# Minibinder variants against phosphoribosylanthranilate isomerase

Target, a bacterial phosphoribosylanthranilate isomerase (possibly a single domain): MKVCGITNEEDIKICIQAGVDALGFVVEYPIDVPWNINRTFAKKLLYLVPPFITTVLVAGGENRNIVNLVKFLRPDCVLCFNRY

Starting minibinder: SEFYMAVTVEDGQLTIVFHRSREDAERVAEENAEAVAEAWAAMSDEEREAFYEQRRELAAELLGSAEGVREPPEPNFPVSVEAQ

Co-folded model of the target and the binder:
Amino acid sequence: MKVCGITNEEDIKICIQAGVDALGFVVEYPIDVPWNINRTFAKKLLYLVPPFITTVLVAGGENRNIVNLVKFLRPDCVLCFNRY
Amino acid sequence: SEFYMAVTVEDGQLTIVFHRSREDAERVAEENAEAVAEAWAAMSDEEREAFYEQRRELAAELLGSAEGVREPPEPNFPVSVEAQ
Repeated sequence: MKVCGITNEEDIKICIQAGVDALGFVVEYPIDVPWNINRTFAKKLLYLVPPFITTVLVAGGENRNIVNLVKFLRPDCVLCFNRY
Repeated sequence: SEFYMAVTVEDGQLTIVFHRSREDAERVAEENAEAVAEAWAAMSDEEREAFYEQRRELAAELLGSAEGVREPPEPNFPVSVEAQ
């Protein structure tokens, strides 16, 4: 089971208890979506994810921005959305 | 960091995935092979060129080289997973 759009600590705790395999974070996405979070807050949330749960960065826009987010957050997995 | 690259389909769109786990990247490639082939076949020439360029650029930054990255896939290409 995979859950995306994580925006807070309580949802992480609920998902861990539910036995999810992966948690997705939409970070500084160029399209304005309600679950979009900044990279500093995303890093705080990622530290709460146990090592047996896959962390997924959902990123888009310019490739340089995606690369910079990966270097900052160091997720287990990156989904790269590049909308032309 | 070390990643393995795969391709999937998200929201009907061909999407590049980087995964730290080779096993997980191979699973993504295998599980999505038919969806990827279908999405590629439906893409315009312009969309295919943009995808190819994005893939090459991201591979150079996240894998450390674009030299193993294949040209745009043929209609029935397998999704590849490679680390440099």

All structures and binding outcomes here were computed, and none was measured in an assay.

## The binder's strands and adjoining contacts

The first variant was F18V/R20M. Binder Phe18, in the second strand, paired backbones with target Val78 and lay against Val78 and Cys80, while loop residue Arg20 hydrogen-bonded to the backbone of target Pro75 and Asp76. The pair was expected to lower affinity sharply and was dropped. No reliable bound arrangement emerged, perhaps because neighbouring anchors were altered together.

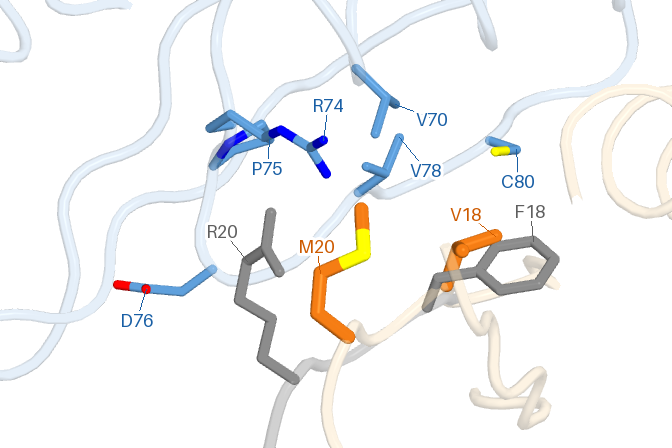
F18V/R20M near target Pro75, Asp76, Val78 and Cys80, with old side chains gray, new ones orange and target residues blue. In every panel, a dashed line is a polar contact in that particular model; the description keeps to bonds found in a majority of the models.

In E10R/A50M, binder Glu10 of the first strand had touched target Phe81, and Ala50 of the second helix had touched target Tyr84. With these mutations, the target was predicted to be engaged about as well as before, and the starting design stayed. Arg10 still met Phe81, while Met50 had no lasting contact, suggesting that neither the charge at 10 nor the Tyr84 contact was critical.

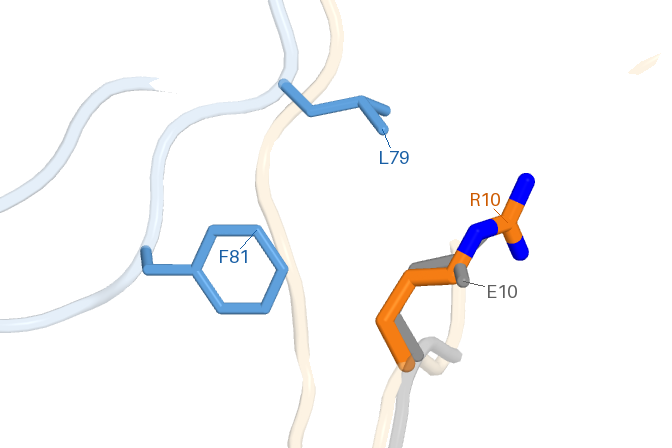
E10R beside target Leu79 and Phe81.

F3Y/T15V changed binder Phe3, a loop residue resting on target Val70 and Val78, and Thr15, a second-strand residue against target Phe81. The binder showed a gain in predicted affinity, and this became the working design. Tyr3 gave up Val78 but kept Val70 and hydrogen-bonded to the target's Pro75 backbone. Val15 covered target Leu79, Cys80 and Phe81, and binder His19 gained a hydrogen bond to the target's Asp76 backbone. A hydroxyl with a backbone partner and a nonpolar side chain on a nonpolar surface could both have helped.

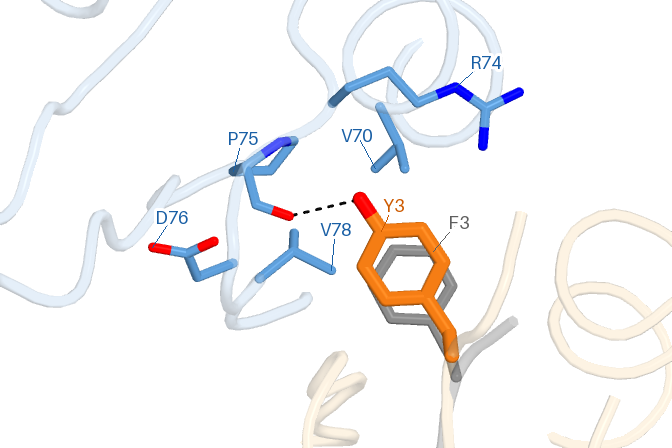
F3Y among target Val70, Pro75 and Val78.

Y3D/Q13M replaced that tyrosine, with its target Val70 and Pro75 contacts, and binder Gln13, which now only grazed target Phe81. In silico, affinity declined steeply, and the variant was discarded. Met13 settled against Phe81, but Asp3 had no consistent partner, so exchanging a ring for a short carboxylate was the likelier cause.

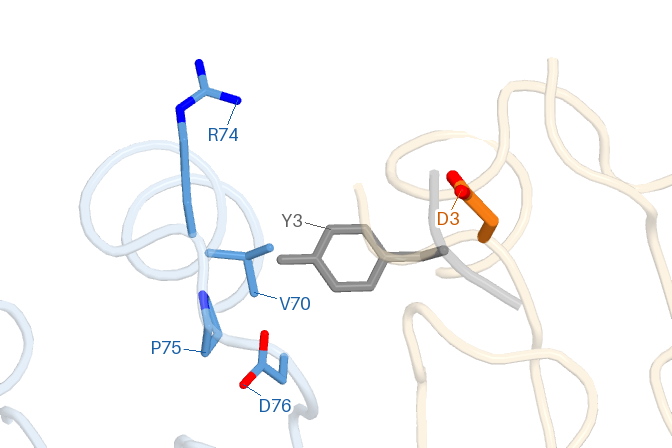
Y3D near target Val70 and Pro75.

The binder was next altered by F18Y/E61D, at the ring lying on target Val78 and Cys80 and the second-helix glutamate lying on target Val67. Its modelled grip loosened greatly, and neither mutation was kept. Both new residues retained the old contacts, which therefore did not explain the loss.

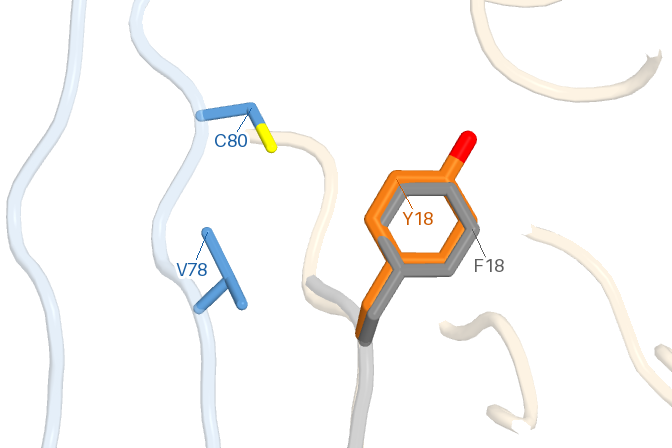
F18Y beside target Val78 and Cys80.

Y3R/H19L removed binder Tyr3 from target Val70 and Pro75, along with His19, which touched target Cys77 and bonded to the Asp76 backbone. In the prediction, the pair appeared to compromise binding severely and was set aside. Arg3 merely brushed target Val70 and Arg74, and Leu19 kept only Cys77. Lost ring packing and lost hydrogen bonds to the target's loop may both have contributed.

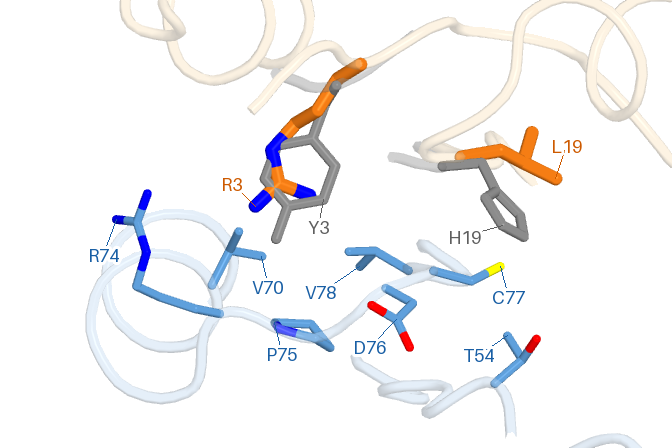
Y3R/H19L near target Val70, Arg74, Pro75, Asp76 and Cys77.

## The interface's surroundings

A39V/A42S changed two alanines in the binder's first helix, neither in regular contact with the target. The mutations were expected to raise affinity and were carried into the working design. Val39 and Ser42 also stayed off the target, so any benefit was presumably indirect, perhaps through the binder's own fold.

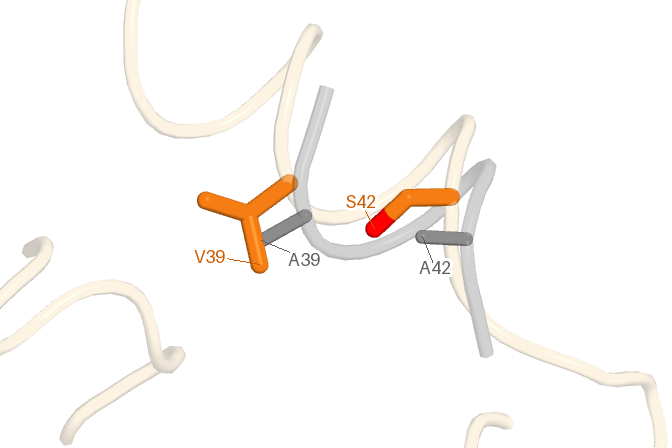
A39V/A42S, with no target residue close enough to be drawn.

R55M/P73G involved binder Arg55 in the second helix and Pro73 in a loop, both without a regular target partner. Predicted engagement matched that of the working design, which was retained. Neither new residue found a partner, and a new hydrogen bond from binder Gln54 to target Asn63 brought no evident benefit.

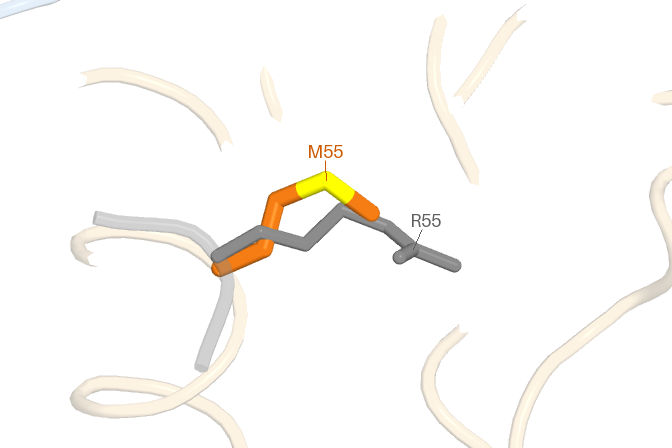
R55M, with no target residue near enough to be shown.

T8R/S80F replaced binder Thr8 in the first strand and Ser80 in a loop, which also lacked persistent target contacts. The binder showed a loss in predicted affinity, and the pair was dropped. Binder Phe80 stayed off the target, while Arg8 came near target Lys2, so repulsion between positive charges was a plausible cost.

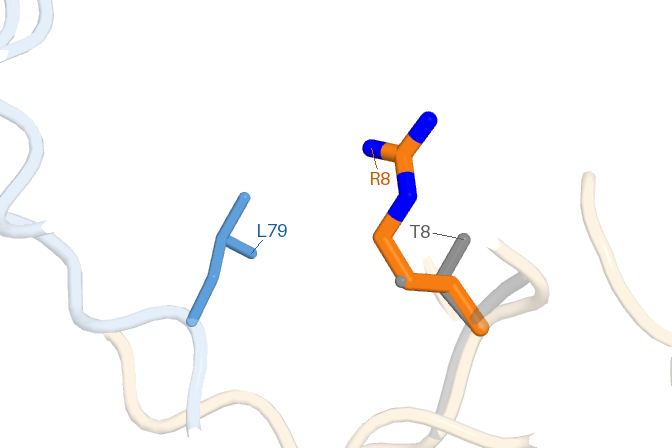
T8R near target Leu79.

## The second helix and the strand face

In Y3I/E61N, binder Tyr3 had contacted target Val70 and Pro75, and Glu61 had contacted target Val67. Computed affinity fell far below that of the working design, which stayed. Asn61 kept Val67 and added a hydrogen bond from its backbone to target Lys71, but Ile3 lost hold of the target. Hydrophobicity alone seemed insufficient at position 3, where an aromatic ring's reach probably mattered.

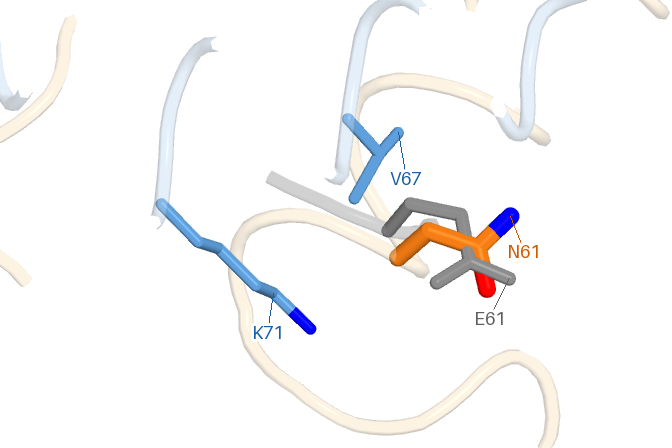
E61N beside target Val67 and Lys71.

I16E/E61Y altered binder Ile16, which paired backbones with target Cys80, and again Glu61 on target Val67. The modelled grip slackened markedly, and the variant was rejected. Glu16 kept the pairing and now leaned on Cys80, while Tyr61 still met Val67. The contacts left the loss unexplained, though glutamate suits a strand less well than isoleucine and is costly to bury.

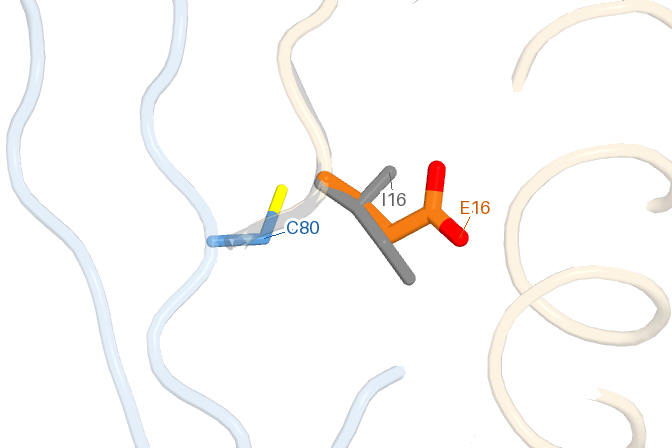
I16E beside target Cys80.

E10L/F18R changed binder Glu10, against target Phe81, and Phe18, against target Val78 and Cys80. The pair appeared to damage predicted binding badly and was not kept. No dependable complex was obtained. Since position 10 had already accepted arginine, a charge on the nonpolar patch under position 18 was the stronger suspect.

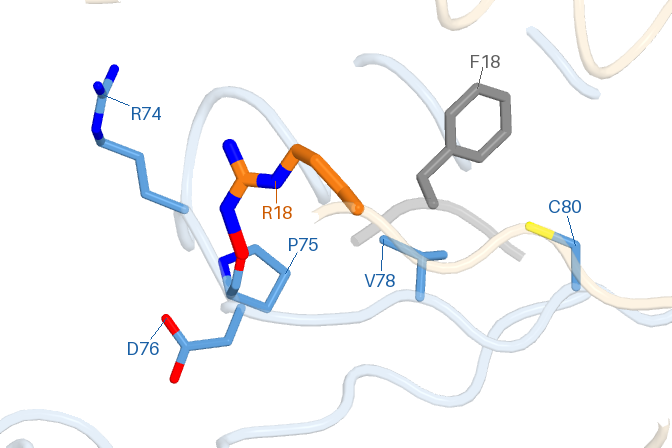
F18R near target Asp76, Val78 and Cys80.

E57K/L58I fell in the binder's second helix, where Glu57 hydrogen-bonded to target Asn63 and Leu58 rested on target Asn63 and Cys80. It was expected to lower affinity and was dropped. Lys57 only skimmed Asn63, while Ile58 kept leucine's partners and added target Ile66. Binder Gln13 and Gln54 gained hydrogen bonds to target Arg83 and Asn82, respectively. The charge reversal or isoleucine's poorer fit to a helix may have outweighed these additions.

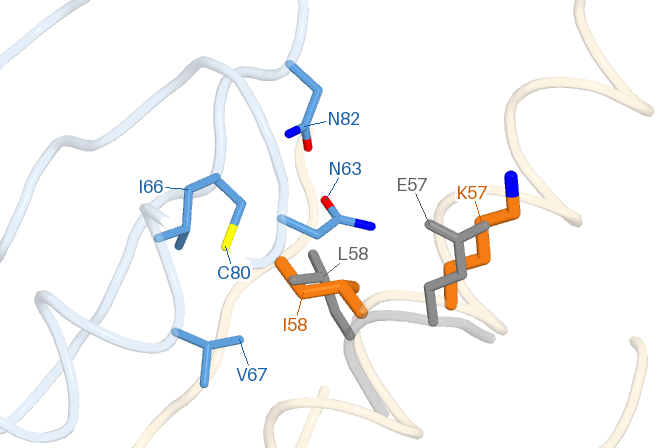
E57K/L58I among target Asn63, Ile66 and Cys80.

F18Y/M43S revisited the binder's ring on target Val78 and Cys80, together with Met43, a loop residue without a stable target contact. The target was predicted to be engaged much less well, and the working design stood. Tyr18 again preserved the contacts, and Ser43 made none. Two large losses sharing F18Y suggested that its hydroxyl was poorly accommodated, though it was never tried alone.

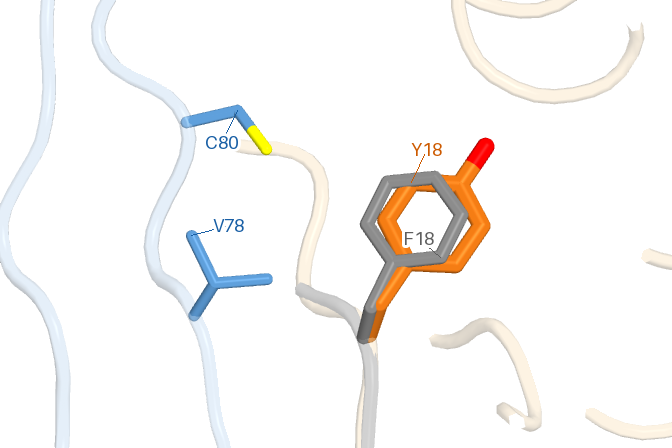
F18Y against target Val78 and Cys80.

E10F/Q13L replaced binder Glu10, which lay on target Phe81, and Gln13, which just reached it. The binder lost predicted affinity, and the pair was discarded. Phe10 kept Phe81, but Leu13 fell away. Binder Phe51 and Gln54 gained contacts, while binder Val15, Glu57 and Leu62 lost target Cys80, Asn63 and Val67, respectively, suggesting a less favorable seating of the whole binder.

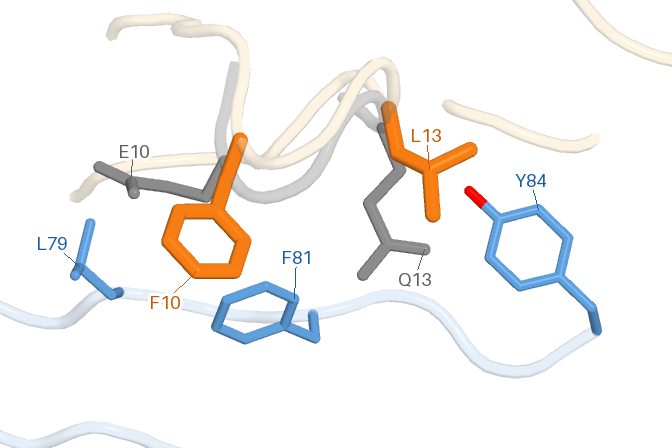
E10F/Q13L near target Leu79, Phe81 and Tyr84.

E10V/E57D changed binder Glu10, on target Phe81, and Glu57, bonded to target Asn63. In silico, affinity was on par with the working design, which was retained. Val10 kept Phe81, whereas the shorter Asp57 only grazed target Asn63 and Arg83. Binder Gln54 now bonded to Asn63, and binder Ser1 to target Arg74. The Glu57 hydrogen bond thus seemed replaceable.

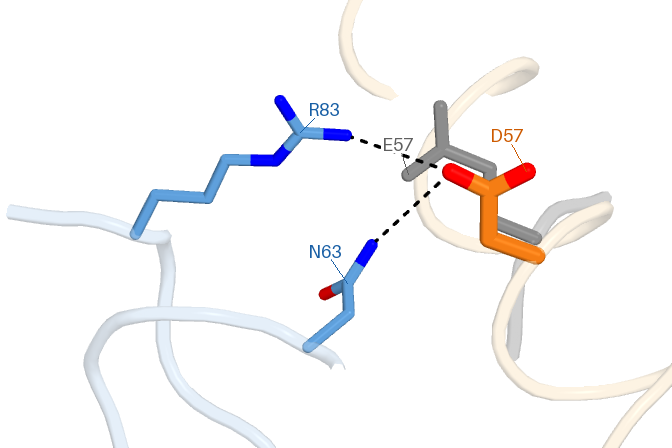
E57D near target Asn63 and Arg83.

M5A/V15A shortened binder Met5, a first-strand residue with no sustained target contact, and Val15, which covered target Leu79, Cys80 and Phe81. The modelled grip weakened greatly, and the variant was dropped. Ala5 stayed off the target, and Ala15 reached only Phe81. Leu79 also lost binder Val17, though it gained Glu10. Thinner nonpolar packing was the likely cause, but Met5 may also have supported the binder's fold.

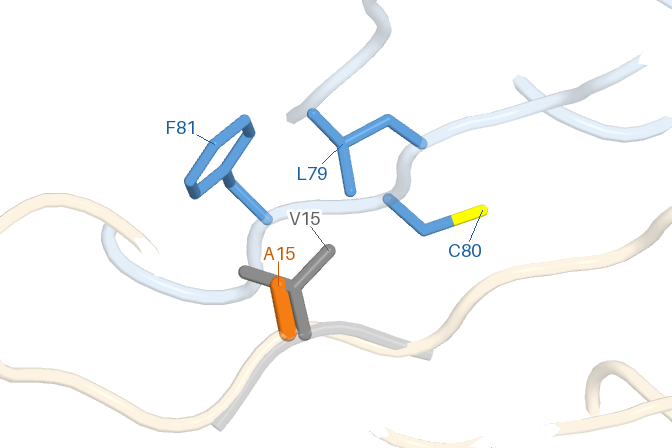
V15A facing target Leu79, Cys80 and Phe81.

V17I/L58R changed binder Val17, on target Leu79, and Leu58, on target Asn63 and Cys80. Predicted binding appeared heavily compromised, and neither mutation was kept. Ile17 added target Cys77, and Arg58 stayed against Cys80 while hydrogen-bonding to Asn63 and the target's Cys80 and Phe81 backbone. However, binder Glu57 lost Asn63 and Glu61 lost target Val67, suggesting that the long, charged arginine disturbed the helix's fit.

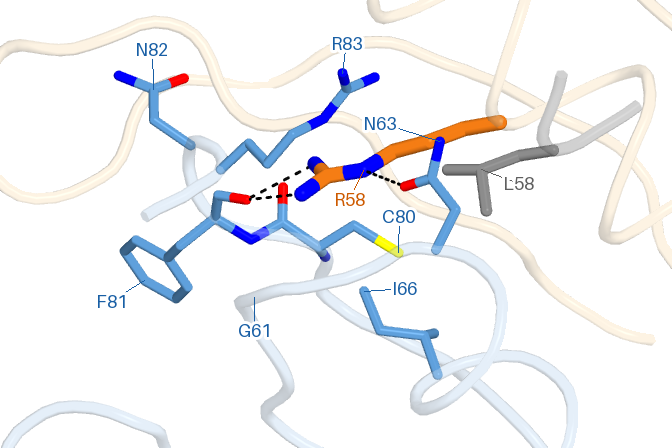
L58R among target Asn63, Cys80 and Phe81.

E2V/L62M replaced binder Glu2, a loop residue lightly touching target Arg74, and Leu62, a helix residue on target Val67 and Val70. It was expected to lower affinity and was not adopted. Val2 made no lasting contact, and Met62 kept only Val67. Binder Glu61 gained target Arg64, but Val15 lost target Cys80 and Glu57 lost target Asn63. Branched leucine may have filled the space beside the two valines better.

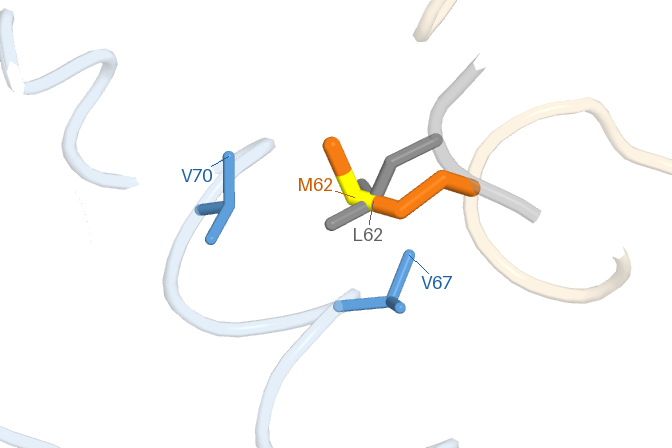
L62M beside target Val67 and Val70.

## The whole interface

The best design carried F3Y/T15V/A39V/A42S. It was predicted to bind better than the starting design, with a confidently modelled interface.

Final sequence: SEYYMAVTVEDGQLVIVFHRSREDAERVAEENAEAVAEVWASMSDEEREAFYEQRRELAAELLGSAEGVREPPEPNFPVSVEAQ

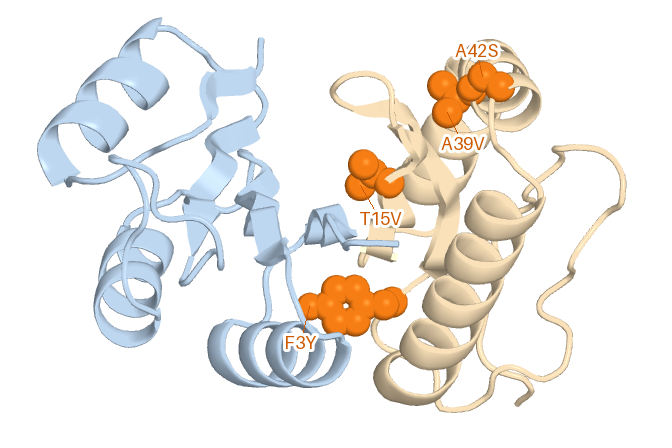
The final complex, with the target pale blue, the binder pale orange and side chains that differ from the start as orange spheres.

The predictions favored a binder that extended the target's strand, with binder Ile16 and Phe18 pairing with the backbones of target Cys80 and Val78. They favored nonpolar side chains along this strand: valine at binder positions 15 and 17 over target Leu79 to Phe81, and phenylalanine at 18. At the target's Arg74 to Asp76 loop, they favored binder His19 and Arg20 alongside an aromatic ring at 3, preferably a tyrosine touching target Val70 and bonding to the Pro75 backbone. In the binder's second helix, they favored leucines at 58 and 62 against target Cys80, Val67 and Val70. Binder position 10 was permissive, and 57 accepted either acid. Every variant changing Glu61 fared poorly, although each carried another suspect mutation.

Because mutations came in pairs, these preferences remained inferences. The predictions argued against charges at binder positions 16, 18 and 58, a hydroxyl at 18, a smaller side chain at 15, a nonaromatic residue at 3, and positive charge near target Lys2. Additional hydrogen bonds did not reliably improve predicted binding, particularly where nonpolar packing was lost.